Nanobody substitutions against a mussel CUB domain

The site on the CUB domain-containing protein of Mytilus galloprovincialis posed a problem of shape and desolvation. It consisted mostly of β-strands rich in aliphatic and aromatic residues, with few charges to steer a partner. A binder had to cover that greasy surface without leaving polar groups buried and unpaired. All structures and binding outcomes reported here were computed, not measured.

Target sequence: MSPNYPSNYYDNAVISWSHRTDEGRRFVILAIVIDLEETFDWLKVYHRPDKITELASWTGTLYSENVYSRDNYVYIEFTSDGSRTSMGFQIVVFPE

Starting nanobody (VHH, 126 residues): EVQLVESGGGLVQPGGSLRLSCAASGRTSDLLMMAWFRQAPGQEREFVAGIILRTGETLYADSVRGRFTNSRDNSKNTLYLQMNSLRAEDTAVYYCAAADKDLVMIALTADDFDYWGQGTLVTVSS

Backbone model:
């Protein structure tokens, strides 16, 4: 259980990250641990910020998951419905 | 608090090998990842190799993949970097770095790491 995720969100709180590497390379997104309130808190990986193409969607308790981006760009988003039981996640984003 | 001490740097000919060591002490049970970075003169620190402590999974920069091997001795809290087939462009100060379990690591840049050693110089020259 990760104690480090804040549980202070009341409205559709969103934290996001975007990453770009050199053309011709891709990212691997390694979810070392996901420990989120199942179905209420989500970590999602998208091709672009428009969120049309979803590459991965993680909730609940998961270990050692991964996904590859389609190109040299990736958009990652954490959402919470304001629940106080969110536990956290640890991910590594690495260009390959 | 975590302290990191590197050793093993030196002068080596192209095509040669060196093995770097990083001894970790302090509150090492909270660490998520240990890694090697390097910095050549006039450049920013760049990721070289890393190991995810929970899983043992290793990650390598493209420029060193196949030539460098990260490994760890858990009984000694020591991270090793075996560097083979060294090239002139490998010349740099090599730093050991570590990141806490409390950190969400989105990208492997120097900013993602909380603890750093003082560095050990590797010079590859004929």
């Amino acid at each position: 259980m990760s104690p480090n995720y804040p549980s202070n969100y009341y409205d559709n709180a969103v934290i996001s990250w975007s990453h770009r590497t050199d053309e011709g390379r891709r990212f691997v997104i390694l979810a070392i641990v996901i420990d989120l309130e199942e179905t209420f808190d989500w970590l999602k990986v998208y091709h672009r910020p428009d969120k049309i193409t979803e590459l991965a969607s993680w909730t609940g308790t998961l270990y050692s998951e991964n996904v590859y981006s389609r190109d040299n760009y990736v958009y990652i988003e954490f959402t919470s419905d304001g629940s106080r039981t969110s536990m956290g996640f640890q991910i590594v984003v690495f260009p390959e | 608090e975590v302290q990191l001490v590197e050793s093993g740097g030196g002068l080596v000919q192209p095509g040669g090998s060196l093995r770097l060591s990083c001894a970790a002490s302090g509150r090492t049970s909270d660490l998520l990842m240990m890694a090697w970075f390097r910095q050549a003169p006039g450049q920013e620190r760049e990721f070289v190799a890393g190991i995810i402590l929970r899983t043992g999974e290793t990650l390598y920069a493209d420029s060193v993949r196949g030539r460098f091997t990260n490994s760890r001795d858990n009984s000694k809290n020591t991270l090793y970097l075996q560097m083979n087939s060294l090239r002139a462009e490998d010349t740099a100060v090599y730093y050991c770095a570590a990141a806490d379990k409390d950190l969400v690591m989105i990208a492997l840049t120097a900013d993602d790491f909380d603890y750093w050693g003082q560095g050990t110089l590797v010079t590859v020259s004929s």

Numbering ran sequentially along each chain, without an antibody numbering scheme. In the starting model, the binder's CDR3 hydrogen-bonded to the target strand bearing Q90 and V93, while CDR1, CDR2 and the framework covered the target's I32, Y63 and F94. Binder D62 formed a salt bridge with target R25. Each mutant was made from the working design, the best so far, and compared with it. All substitutions were in the binder.

1. I52E/D100N changed a CDR2 isoleucine that rested on the target's I32 and a CDR3 aspartate with no steady partner. Predicted affinity decreased relative to the working design. The mutant could not be placed reliably on the target, and it was dropped. A carboxylate facing I32 would lose its water without finding a counter-charge, which made I52E the likelier cause, although D100N was not tested separately.

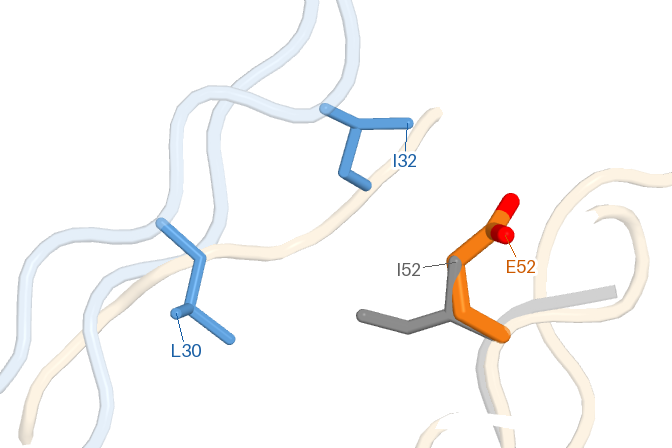
I52E laid onto the earlier design's pose beside target L30 and I32, with the old side chain gray, the new one orange and target residues blue. In every panel, a dashed line is a polar contact in that particular model; the description keeps to bonds found in a majority of the models.

2. T55Q/D102K replaced a CDR2 threonine that grazed the target's S64 and a CDR3 aspartate that grazed its Q90. The predicted interaction was neither stronger nor weaker. Q55 brushed target I32 and S64, and K102 brushed F89 and Q90. Both positions probably lay exposed enough to accept longer side chains, even with a charge reversal. Neither substitution was kept.

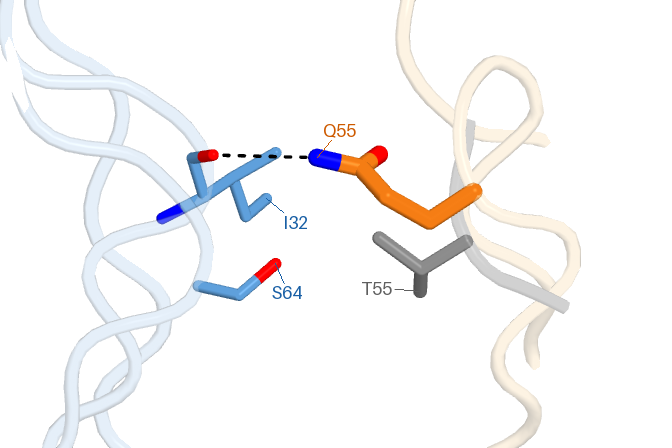
T55Q with target I32 and S64.

3. L59I/I106L exchanged isomers at CDR2 L59, which lay against the target's F94, and CDR3 I106, whose backbone hydrogen-bonded to the backbone of target V93. Modelled affinity held. I59 still met F94 and L106 added backbone pairing with target I91, but the binder's framework F47 lost F94. Gain and loss may have cancelled, and the starting sequence remained the working design.

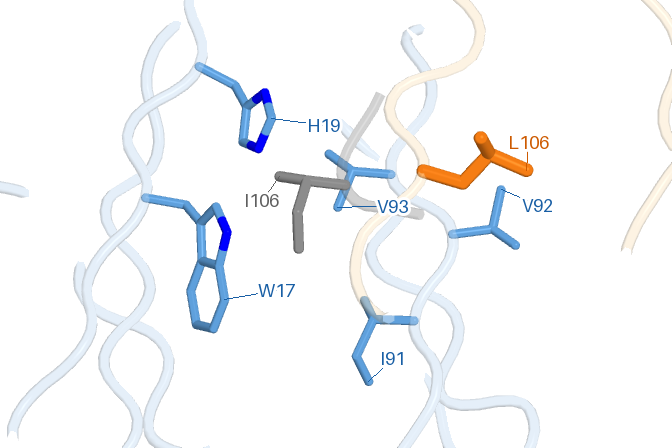
I106L with target W17, H19, I91, V92 and V93.

4. R54F/L108I altered CDR2 R54, which leaned on the target's Y63, and CDR3 L108, which covered its V92 and F94. Computed affinity matched that of the working design. F54 met target I32 instead, I108 kept the leucine's partners, and binder I52 reached V92. The mutant seemed to trade one nonpolar contact for another of similar worth, and it was not adopted.

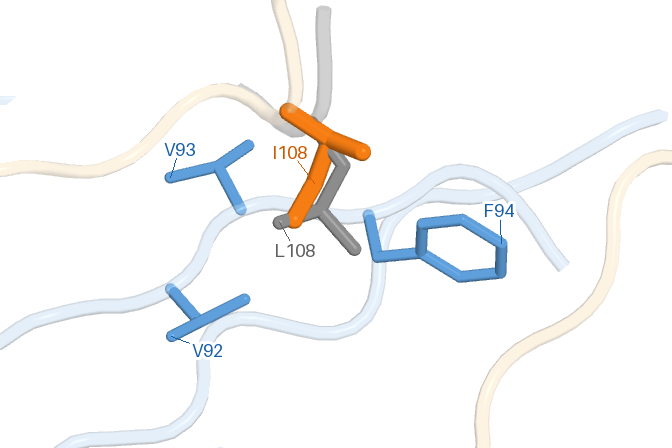
L108I with target V92, V93 and F94.

5. L103N/I106L fell within CDR3, where L103 only skimmed the target's Q90 and I106 paired with the backbone of its V93. The interaction was predicted to be stronger. N103 still skimmed Q90, while L106 paired with target I91 and V93 and rested against V92. Closer strand pairing and removal of a poorly buried leucine were both plausible reasons. Since I106L had brought no net gain alongside L59I, it could not be given sole credit. Both substitutions were carried forward.

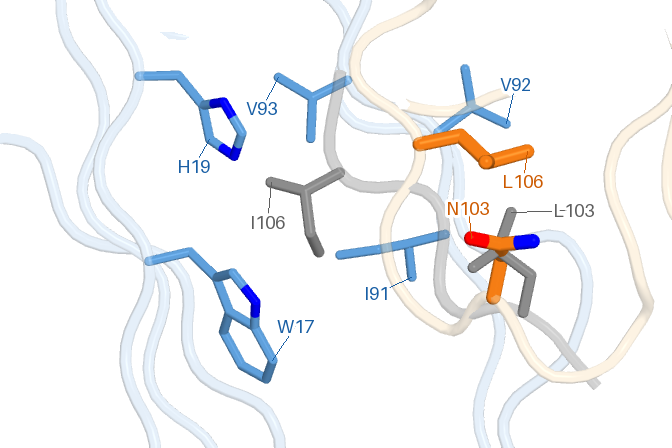
I106L and L103N with target W17, H19, I91, V92 and V93.

6. K101L/L108D replaced CDR3 K101, which made a backbone hydrogen bond to the target's Q90, and L108, which sat over its V92 and F94. Predicted affinity increased greatly. L101 lay against Q90, and D108 against target F94 and P95. Elsewhere, binder L32 left target I32, and both it and binder I52 gained V92. Binder N103 hydrogen-bonded to the backbone of target M87, while binder V104 left M87 and F89. Such widespread change suggested that CDR3 had reseated itself, which could explain how an aspartate was accepted in place of a leucine. The two contributions were not separable, and the pair entered the working design.

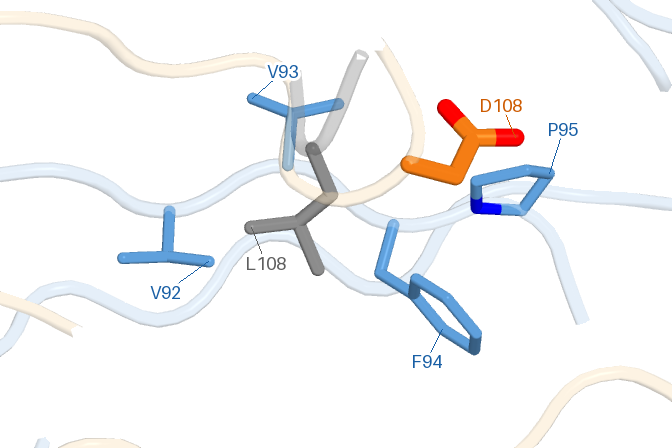
L108D with target V92, V93, F94 and P95.

7. L59W/V104I enlarged L59, on the target's F94, and CDR3 V104, now against its W17 and I91. Modelled affinity fell far below that of the working design. W59 kept F94 and I104 added target V93, but binder F47 and D108 lost F94, and binder E57 lost target L30. Binder R65 also came near the like-charged target R25. The added bulk may have pushed neighboring contacts apart. The mutant was discarded.

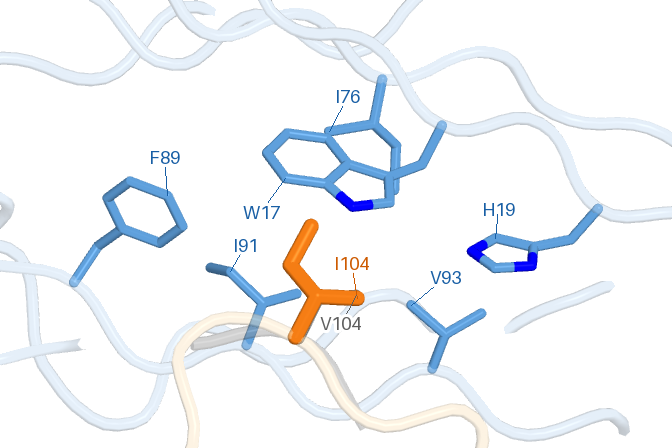
V104I with target W17, H19, I76, F89, I91 and V93.

8. M105L/D112E changed two CDR3 residues. D112 had no steady partner, whereas M105 paired with the backbone of target I91 and V93, as residue 106 had earlier, suggesting that the loop had slid along the strand. The predicted interaction became stronger. L105 kept the same hydrogen bonds and E112 stayed clear of the target, so the contacts did not explain the gain. Leucine has less flexibility to lose than methionine, which might have helped. Both substitutions were retained.

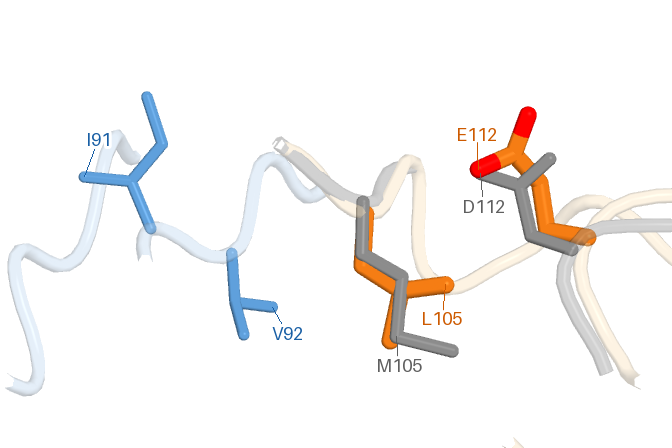
M105L and D112E with target I91 and V92.

9. V104N/L106W replaced V104, which rested on the target's W17, and L106, which rested on its H19 and V93. Computed affinity decreased sharply. N104 touched W17 and I91, and W106 extended to target S18 while keeping H19 and V93. An amide in a nonpolar spot, an oversized indole, or both could have been responsible. The working design stood.

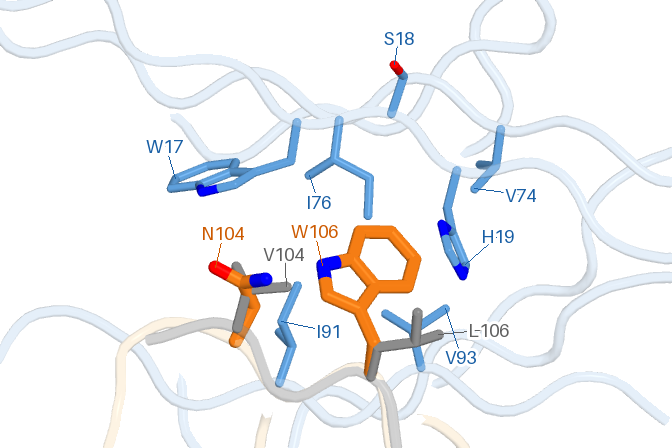
L106W and V104N with target W17, S18, H19, V74, I76, I91 and V93.

10. E57W/L59F put aromatic rings in CDR2, where E57 lay along the target's L30 and L59 along its F94. Predicted affinity dropped relative to the working design. W57 stayed on L30 and F59 spread across target L30, V92 and F94, but the salt bridge from binder D62 to target R25 disappeared. Wider nonpolar coverage apparently did not repay that disturbance, and the pair was set aside.

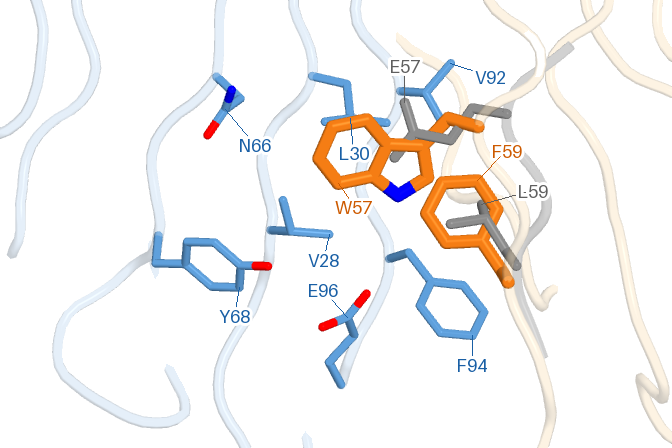
L59F and E57W with target V28, L30, N66, Y68, V92, F94 and E96.

11. L106F/D108Y introduced rings in CDR3, at L106 over the target's H19 and V93 and at D108 beside its F94 and P95. The modelled interaction was much weaker. F106 added target W17, while Y108 hydrogen-bonded to H19 and added F27 and V93. These extra contacts did not account for the loss, though two rings crowding around H19 and V93 may have strained the loop. Neither was kept.

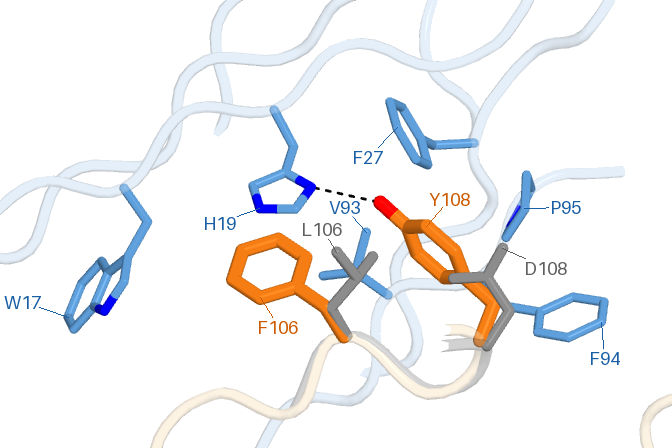
D108Y and L106F with target W17, H19, F27, V93, F94 and P95.

12. L59Y/V104Y placed tyrosines at L59, next to the target's F94, and V104, next to its W17. Expected affinity decreased steeply. Y104 reached target W17, H19, I76, I91 and V93 and hydrogen-bonded to H19. Y59 kept F94 and binder I52 gained it, but binder D108 lost F94 and binder E57 lost target L30. The same losses had occurred in mutant 7, suggesting again that bulk at these positions displaced the binder. The mutant was dropped.

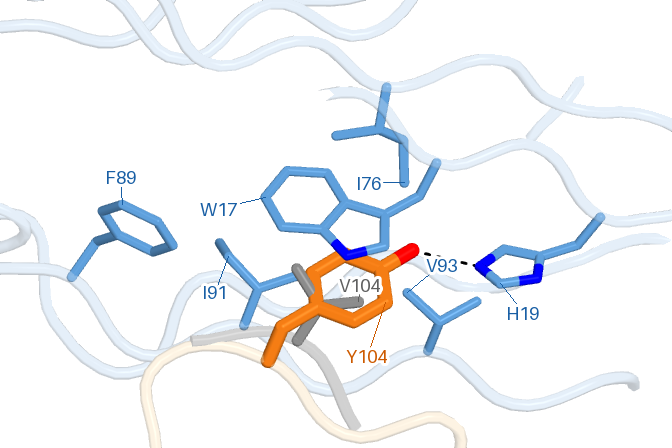
V104Y with target W17, H19, I76, F89, I91 and V93.

13. D30S/R54L removed charges from the binder's CDR1 D30, which had no lasting contact, and R54, which now lay across the target's I32 and V33. Predicted affinity was level with the working design. S30 stayed free, and L54 touched I32 alone. Together with mutant 4, this suggested that position 54 offered mainly nonpolar surface and had little need of its charge. The working design was unchanged.

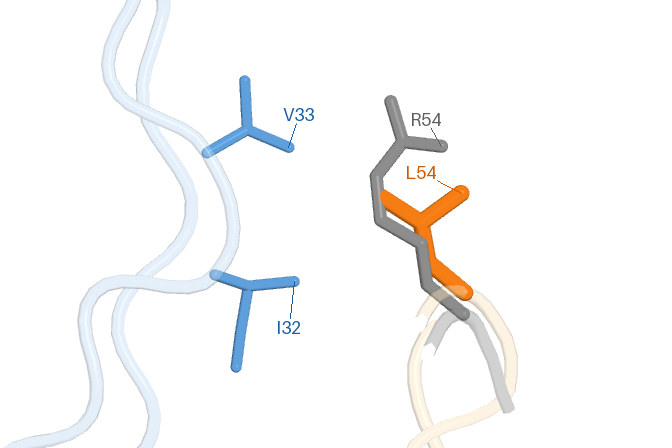
R54L with target I32 and V33.

14. L59I/L106T introduced β-branched residues at L59, on the target's F94, and L106, on its H19 and V93. The interaction was computed to be far weaker. I59 kept F94, but T106 only grazed its partners. Threonine was probably too short and polar to cover that patch. L59I had been tolerated in mutant 3, albeit in another background, which pointed toward L106T. The pair was discarded.

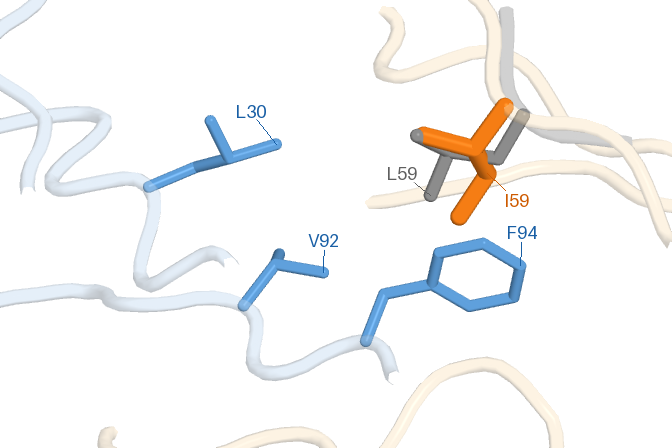
L59I with target L30, V92 and F94.

15. L59E/A107N changed two residues touching the target's F94: L59, and CDR3 A107, which also paired with the backbone of target V93. Modelled affinity decreased greatly. No dependable bound arrangement emerged, so new contacts could not be read. A charge against F94 would be costly to desolvate, and asparagine may not have fitted where alanine did. Neither substitution went forward.

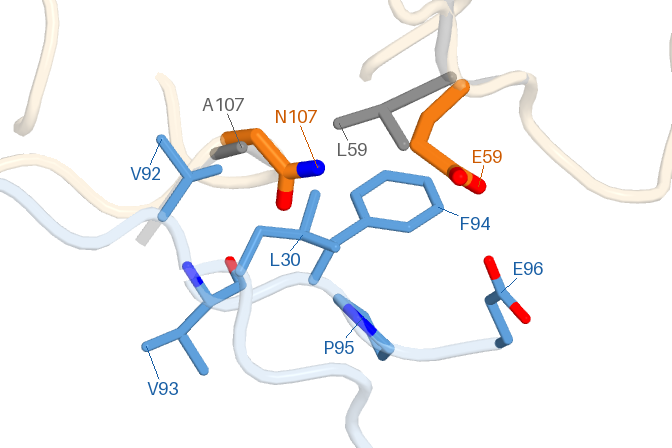
A107N and L59E laid onto the earlier design's pose, with target L30, V92, V93, F94, P95 and E96.

16. V104F/D108V replaced V104, against the target's W17, and D108, against its F94 and P95. Predicted affinity ended far below that of the working design. F104 lay on target M87 and F89 instead of W17, and V108 retained only F94. Binder N103 lost its contact and hydrogen bond with F89, and binder L32 lost target V92. The ring seemed to have taken space that N103 had used, although D108V could have contributed. The mutant was not kept.

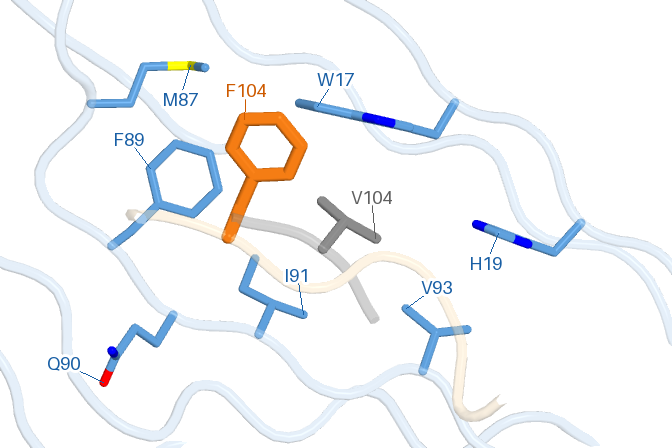
V104F with target W17, H19, M87, F89, Q90, I91 and V93.

17. T55I/L105P altered T55, now resting on the target's I32, and L105, paired with the backbone of target I91 and V93. The predicted interaction became much weaker. I55 kept I32, while P105 touched V92 and stayed paired with V93 but lost I91. Binder L32 gained target Q90 and binder L106 gained F27, but N103 lost target M87 and E57 lost target L30. Proline has no backbone NH to donate, so broken strand pairing was the likely cause. The working design stood.

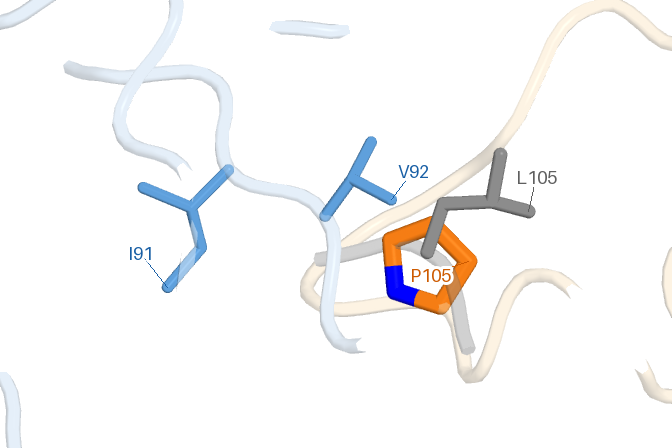
L105P with target I91 and V92.

The best design overall was mutant 8, carrying K101L/L103N/M105L/I106L/L108D/D112E. It was predicted to bind far better than the starting nanobody, with a confidently modelled interface.

Final sequence: EVQLVESGGGLVQPGGSLRLSCAASGRTSDLLMMAWFRQAPGQEREFVAGIILRTGETLYADSVRGRFTNSRDNSKNTLYLQMNSLRAEDTAVYYCAAADLDNVLLADTADEFDYWGQGTLVTVSS

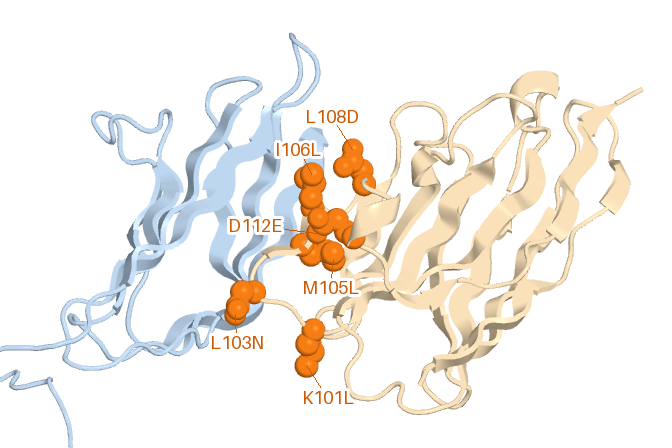
The whole final complex, with the target pale blue, the binder pale orange and side chains that differ from the start as orange spheres.

The predictions favored a CDR3 that paired with the target like an added β-strand. Binder N103 and L105 bonded to the backbone of target I91, L105 and A107 to that of V93, and N103 also to those of M87 and F89. Along this stretch they favored modest nonpolar side chains: valine at 104 against target W17, leucine at 105, leucine at 106 against H19 and V93, and alanine at 107 against F94. Aspartate at 108, beside F94 and P95, belonged to the largest predicted gain.

Outside CDR3, the models favored nonpolar cover from binder L32 and I52 over target V92, from I52 over I32, and from F47 and L59 over F94, along with binder E57 against target L30 and the D62 salt bridge to target R25. Binder positions 30, 54, 55 and 102 appeared more forgiving.

Because substitutions came in pairs, the cautions remained inferences. The predictions disfavored carboxylates at 52 or 59, aromatic rings at 59, 104, 106 or 108, a larger or polar residue at 104 or 107, threonine at 106 and proline at 105. They favored close fit and intact backbone pairing over simply adding contacts.